# Minibinder variants against an Aha1-like domain

The binder covers a mixed surface on its target, the Activator of Hsp90 ATPase homologue 1/2-like C-terminal domain-containing protein from Pseudomonadota. A helix bearing glycines and a methionine lies beside a strand phenylalanine, and the surrounding loops supply arginines and acidic residues.

Target sequence: MNLQILHDTISINKTIKAPVEHVFSAWADPKARSIWGAPSEDVTIEFLESNFRVGGVDVHRCGRKSNLRFLVETRYYDISRPNRLLFTERVETDDEQLSLSTVTVEIEDFGKLVELNVTVQIVSLVGSEMIEGTRKGWEKAIAQLGEFVESPEREIS

Starting binder, 89 residues: NDNFTELELAFWDFALIYGAVDPNVLELTARYIERFLRRHGGRADPDLVRRARAIVAIARRKLAAGEPLTEEEARELARVFDAVYRAEQ

Here is the predicted structure of the unmutated complex.
């Protein structure tokens, strides 16, 4: 396997029928993140640290419940409530770095709905499969975020 | 080559979890499970062996046809991959 350094930009747009504050709060709350951010019930996200402030750092592990092999570090550079987040995300396993991303989240309020734009600028240290996995993961997570904030609450009140 | 590094296995696990199963990931994960069947099929959990054989048969058919896995098939591949990995630890 050739491990190549590759770059890409992932752009996701979604219209969500929910108040802007509910959409923003789903990003700010690690419990909510653990639910909408997991692509299936077979994947667990467990926060070890959560510091949602500029200069703050989150650390979570994720993966299968039997083996939470991925460690993810998030560092916040801009938090403009309720409209914008800018943070980095570093993914590693067994002390080997897999990727580093800069993520911009933009939430535009149109009253009865919001427009969410997520831009992920990723550097993969381990070739194209990491980029494609990251793309699919963000696509699934954003779809689930929409469901999470639009639904009457049955998993988190 | 039948030798897989921990980094490669972590990679494929990541791809499987997020459903990014292109033909290369499908081929390599099928080879990993086939290795398990060759090395451990006679002694491993019979239910895992049956599932592993079933999902490899599907993977090989889909590779030959140039077809992607269904979402349900991809979930099963991901679950079998994990169970095989744990059985070999």

All structures and binding effects here are computational estimates that await testing by experiment. Edits are always in the binder, and residues of the target are marked as such.

## Phenylalanine in place of Tyr18, arginine in place of Asp82

Tyr18 in helix 1 rests against target Pro39, Gly133 and Gly137, while Asp82 in helix 4 forms a salt bridge with target Arg64. The mutant ranks worse than the start. It has no reliable pose. Arginine may repel target Arg64, but neither edit is tested alone.

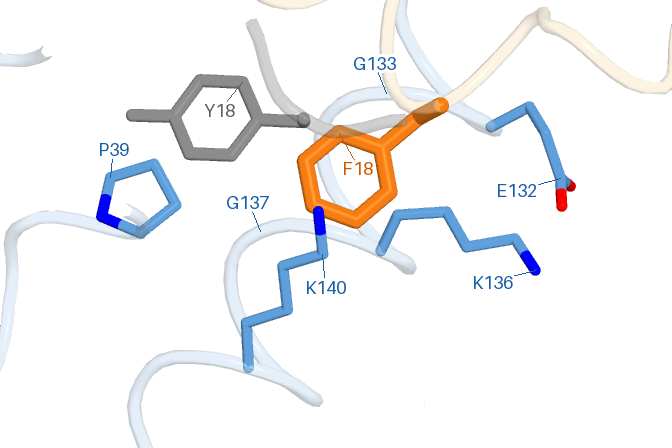
Phenylalanine (new, orange) in place of Tyr18 (old, gray), overlaid on the earlier pose near target Pro39, Gly133 and Gly137 (blue). These views use one predicted model apiece and draw its polar contacts as dashes; some don't hold up in repeat predictions, and the text doesn't count them.

## Arginine in place of Tyr18

This edit exchanges the ring lying over the target's helix glycines for a long, positive side chain. Predicted binding is reduced. The binder cannot be placed confidently, so repulsion from target Lys136 and Lys140 is only a possibility.

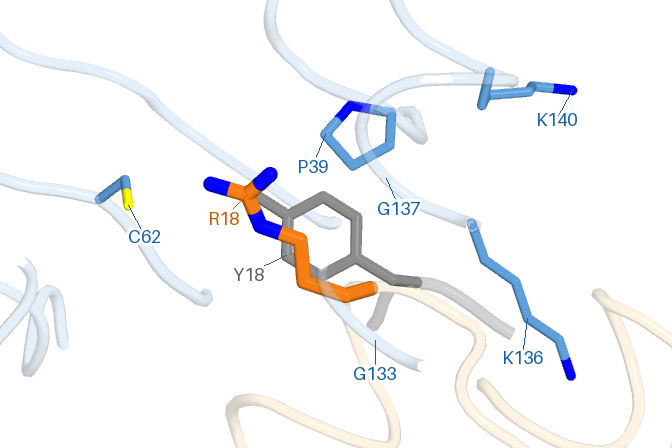
Arginine in place of Tyr18, near target Pro39, Lys136 and Lys140.

## Glutamate in place of Leu9

Leu9 in helix 1 only grazes target Arg69. The modelled interaction gets weaker. No dependable pose emerges, and the original contact does not explain the loss.

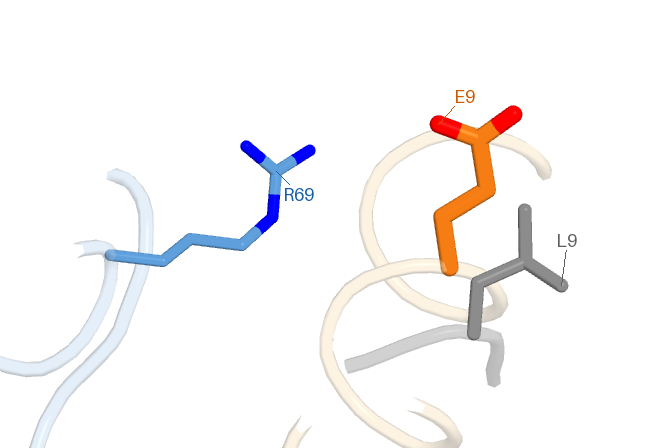
Glutamate in place of Leu9, beside target Arg69.

## Asparagine in place of Ala10

Ala10 in helix 1 sets its methyl group against target Arg69. This mutant is inferior to the start by the score. Its placement is uncertain, though asparagine's polarity and low helix propensity could both contribute.

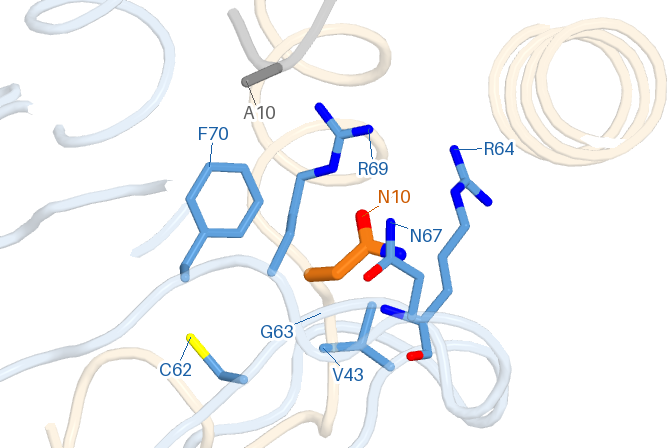
Asparagine in place of Ala10, overlaid on the earlier pose near target Arg69 and Phe70.

## Glutamate in place of Ala10

Here an acid replaces the methyl group next to target Arg69. The mutant is predicted to bind more weakly. No trustworthy pose supports a salt bridge, and the site may prefer nonpolar packing despite the neighboring charge.

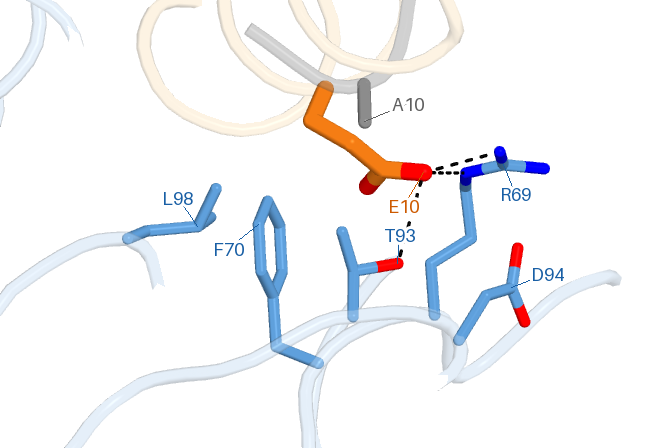
Glutamate in place of Ala10, near target Arg69, Thr93 and Asp94.

## Valine in place of Phe14, phenylalanine in place of Tyr18

Phe14 in helix 1 nestles among target Phe70, Met130, Gly133 and Thr134, a turn from where Tyr18 meets the target's glycines. The pair ranks worse, leaving the start as the best design so far. The pose is unresolved. Valine may underfill the ring's space, but its effect is not isolated.

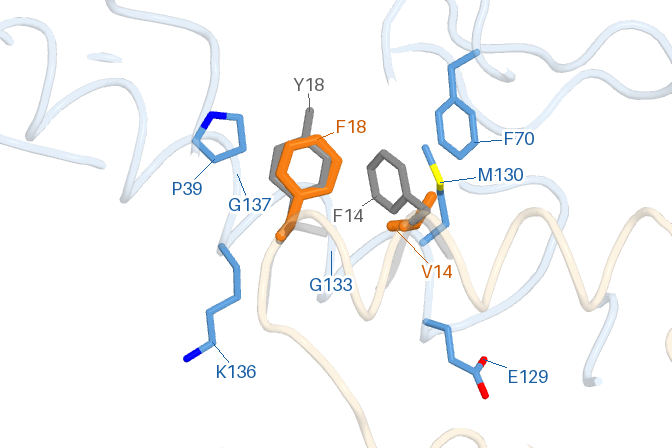
Valine in place of Phe14 and phenylalanine in place of Tyr18, near target Pro39, Phe70 and Met130.

## Glycine in place of Ala78, glutamine in place of Arg86

In helix 4, Ala78 makes a backbone hydrogen bond to target Arg64, and Arg86 leans on target Ser66. Predicted binding is greatly improved, and both edits are carried forward.

Gly78 only brushes target Arg64, while Gln86 stays against target Ser66. Binder Asp13 shifts its packing from target Arg64 to Arg69. The binder also loses its Asp82 salt bridge and the hydrogen bond from its Asn24 to target Glu129. These contacts do not readily explain the gain. Less positive charge or less bulk near the target's arginines may help, but neither edit can take the credit alone.

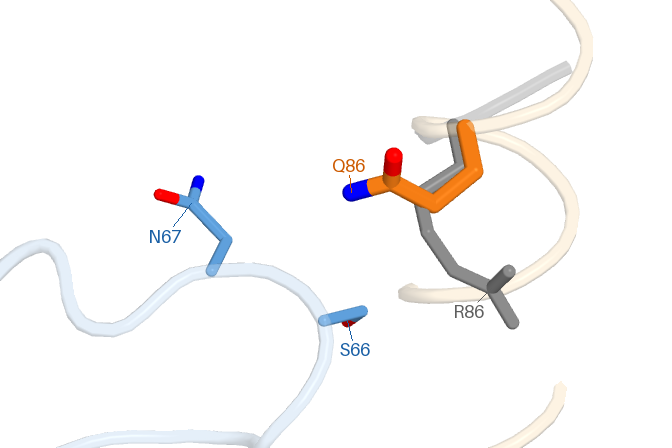
Glutamine in place of Arg86, beside target Ser66 and Asn67.

## Isoleucine in place of Phe14

In the best design so far, Phe14 touches target Phe70, Met130 and Gly133. The modelled interaction gets much weaker. Isoleucine reaches only target Phe70, and binder Ile17 and Ala20 lose contact with target Gly63 and Glu132, respectively. A ring is probably needed to span the target's strand and helix.

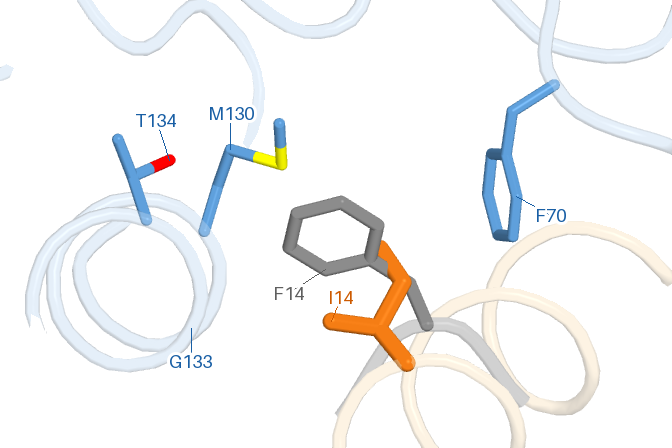
Isoleucine in place of Phe14, among target Phe70, Met130, Gly133 and Thr134.

## Serine in place of Thr70

Binder Thr70 sits in a loop with no lasting target contact. Predicted binding is essentially unchanged, and threonine stays. Serine makes no steady contact either, which likely explains the indifference.

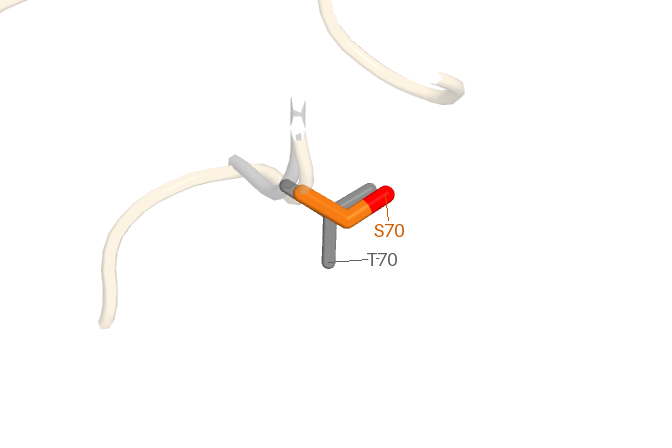
Serine in place of Thr70, with no target residue close enough to draw.

## Glutamine in place of Gly78

Gly78 lies at the fringe of target Arg64. The mutant ranks far worse than the best design so far. Glutamine hydrogen-bonds to target Asp42, and the binder's Asp82 salt bridge returns, but binder Arg79 and Ile17 lose their respective packing against target Asp42 and Gly63. Added bulk may disturb the fit more than new polar bonds can repay.

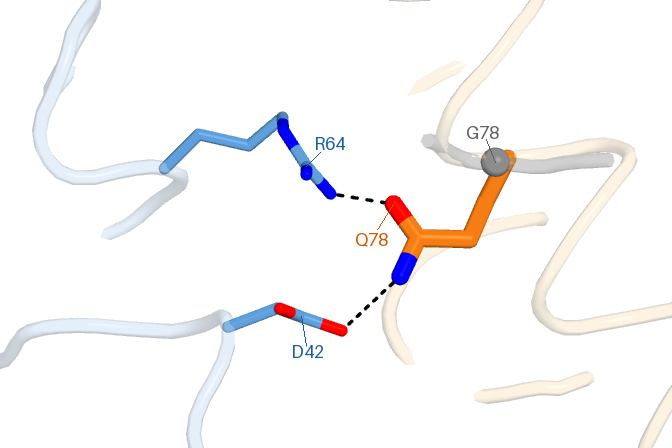
Glutamine in place of Gly78, near target Asp42 and Arg64.

## Methionine in place of Ala10

Ala10 now contacts target Arg69 and Thr93. By the score, the mutant is inferior. Methionine keeps those partners, but binder Phe11 leaves target Val126, suggesting that the long side chain nudges helix 1.

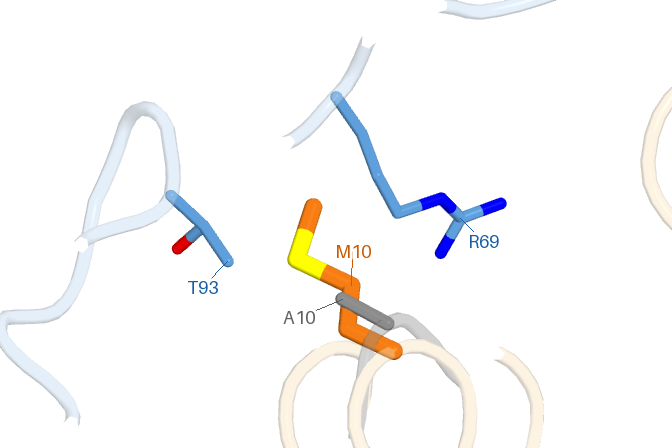
Methionine in place of Ala10, beside target Arg69 and Thr93.

## Tyrosine in place of Glu8, valine in place of Ala10

In helix 1, Glu8 touches target Met1, and Ala10 meets target Arg69 and Thr93. Weaker binding is predicted for the pair. Tyr8 finds no steady partner, and Val10 trades target Thr93 for Phe70. Gains elsewhere include a salt bridge from binder Glu6 to target Arg69, while binder Asp13 stops packing against that arginine. Either edit could be responsible.

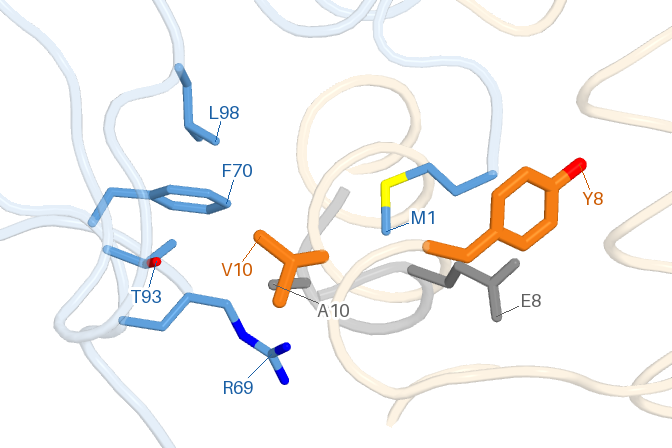
Tyrosine in place of Glu8 and valine in place of Ala10, near target Met1, Arg69 and Phe70.

## Histidine in place of Phe14, valine in place of Leu16

Phe14 spans target Phe70, Met130 and Gly133, whereas Leu16, on the same helix, skims target Arg64. This mutant ranks worse. Both new residues keep those contacts, although packing shifts elsewhere. The more polar histidine may suit this greasy patch less well, or valine may destabilize the helix.

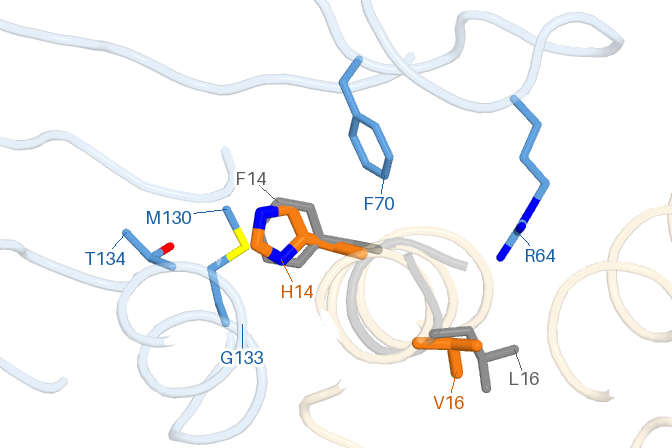
Histidine in place of Phe14 and valine in place of Leu16, near target Arg64, Phe70 and Met130.

## Glutamate in place of Leu16

Leu16 has only glancing contact with target Arg64. Predicted binding is reduced. Glutamate remains just as peripheral and forms no salt bridge, so the contacts leave the loss unexplained.

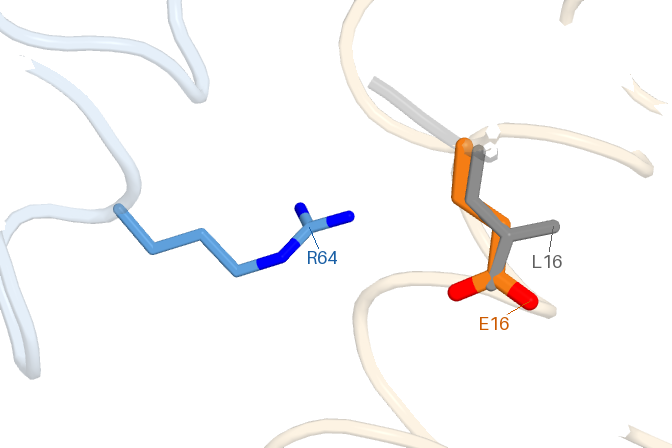
Glutamate in place of Leu16, beside target Arg64.

## Phenylalanine in place of Ala10, leucine in place of Arg79

Ala10 lies against target Arg69 and Thr93, and Arg79 in helix 4 forms salt bridges with target Glu41 and Asp42. The mutant is far inferior by the score. Phe10 keeps alanine's partners, but leucine cannot make the salt bridges, and binder Asp13 loses its own with target Arg69. Lost charge pairing is a plausible cause, to which both edits may contribute.

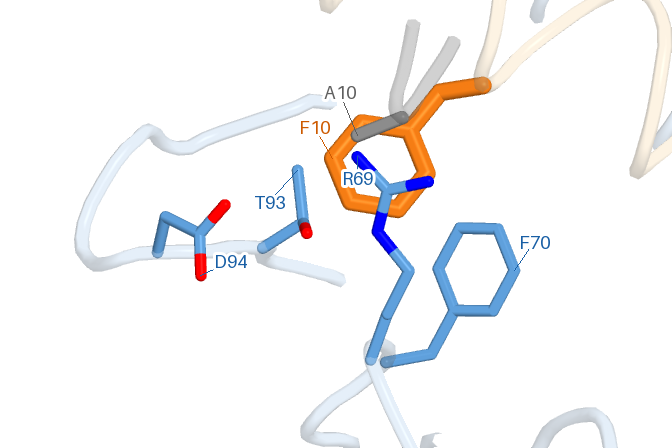
Phenylalanine in place of Ala10, near target Arg69, Phe70 and Thr93.

## Asparagine in place of Tyr18

Tyr18 still covers target Pro39, Gly133 and Gly137. The mutant is predicted to bind much more tightly and becomes the best design so far.

Asn18 gives up the proline but keeps the glycines. Binder Phe11 gains target Leu3, binder Ile17 moves from target Gly63 to Phe70, and binder Asn24 again hydrogen-bonds to target Glu129. Glycines leave a helix backbone exposed, and a compact, neutral amide may settle there more easily than tyrosine, phenylalanine or arginine.

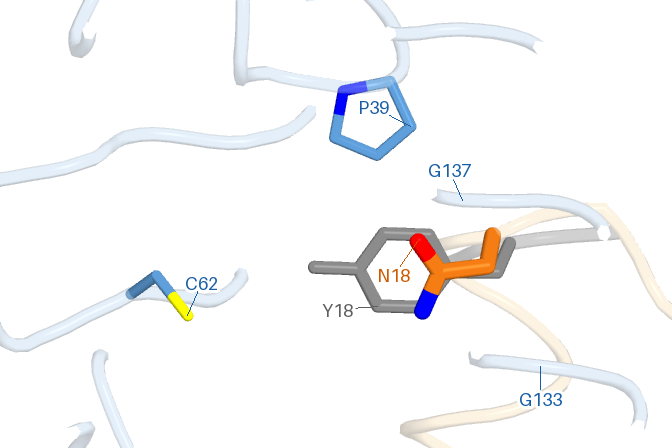
Asparagine in place of Tyr18, near target Pro39, Gly133 and Gly137.

## Isoleucine in place of Phe11

Phe11 in helix 1 contacts target Leu3, Val126, Glu129 and Met130. The modelled interaction gets stronger, and the edit is kept. Ile11 touches only target Val126 and Glu129, and binder Val25 loses contact with that glutamate. The smaller side chain may fit more comfortably, though the contacts alone do not show why.

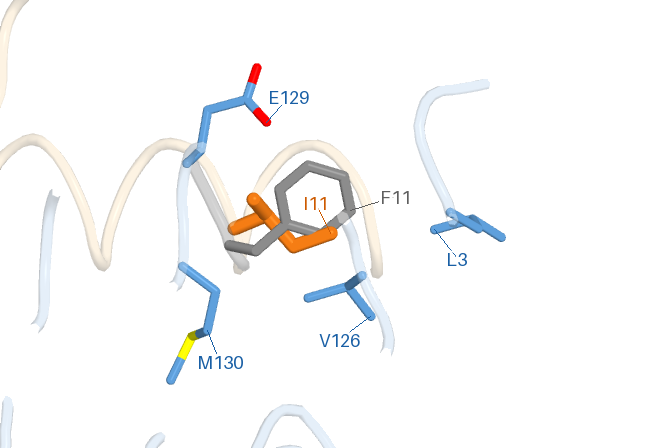
Isoleucine in place of Phe11, among target Leu3, Val126, Glu129 and Met130.

## Isoleucine in place of Ala10

Ala10 remains against target Arg69 and Thr93. The mutant ranks about level with the best design so far, so alanine stays. Isoleucine adds contact with target Phe70, while binder Asp13 stops packing against target Arg69, and these changes may cancel.

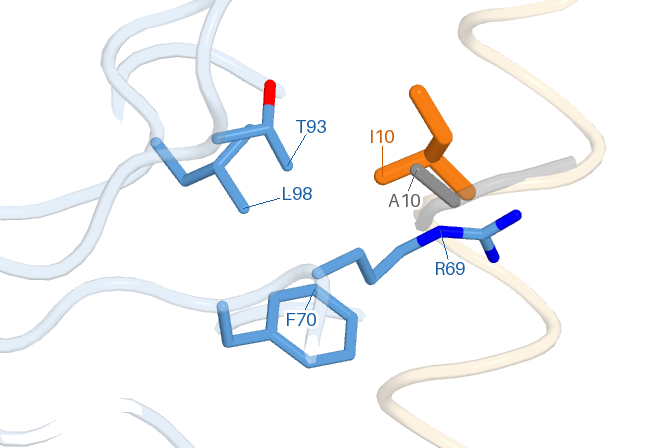
Isoleucine in place of Ala10, near target Arg69, Phe70 and Thr93.

## What the predictions favor

The best design overall carries Ile11, Asn18, Gly78 and Gln86. It ranks far better than the start and has a confidently predicted interface.

Final sequence: NDNFTELELAIWDFALINGAVDPNVLELTARYIERFLRRHGGRADPDLVRRARAIVAIARRKLAAGEPLTEEEARELGRVFDAVYQAEQ

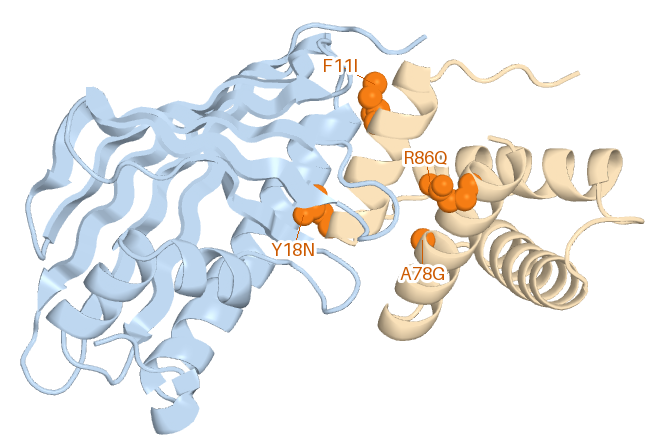
The final complex, with the target pale blue, the binder pale orange and side chains that differ from the start as orange spheres.

Helix 1 carries much of the modelled interface. The predictions favor phenylalanine at binder position 14, between target Phe70 and Met130, with isoleucine at 11 and compact asparagine at 18 over the target's glycines. Position 10 accepts alanine or isoleucine. Binder Ile17 adds nonpolar packing and binder Asp13 pairs with target Arg64 and Arg69, though neither is varied here.

In helix 4, the predictions favor Gly78 together with Gln86, in a pose where binder Arg75 and Arg79 meet the target's acidic Glu41 and Asp42 loop.

They disfavor isoleucine at binder position 14, arginine at 18, glutamine at 78, and asparagine or methionine at 10. Removing Arg79 looks risky, although that evidence comes from a paired edit. Glutamate at 9, 10 or 16 also lowers predicted binding, so a nearby target arginine is not reason enough to add an acid.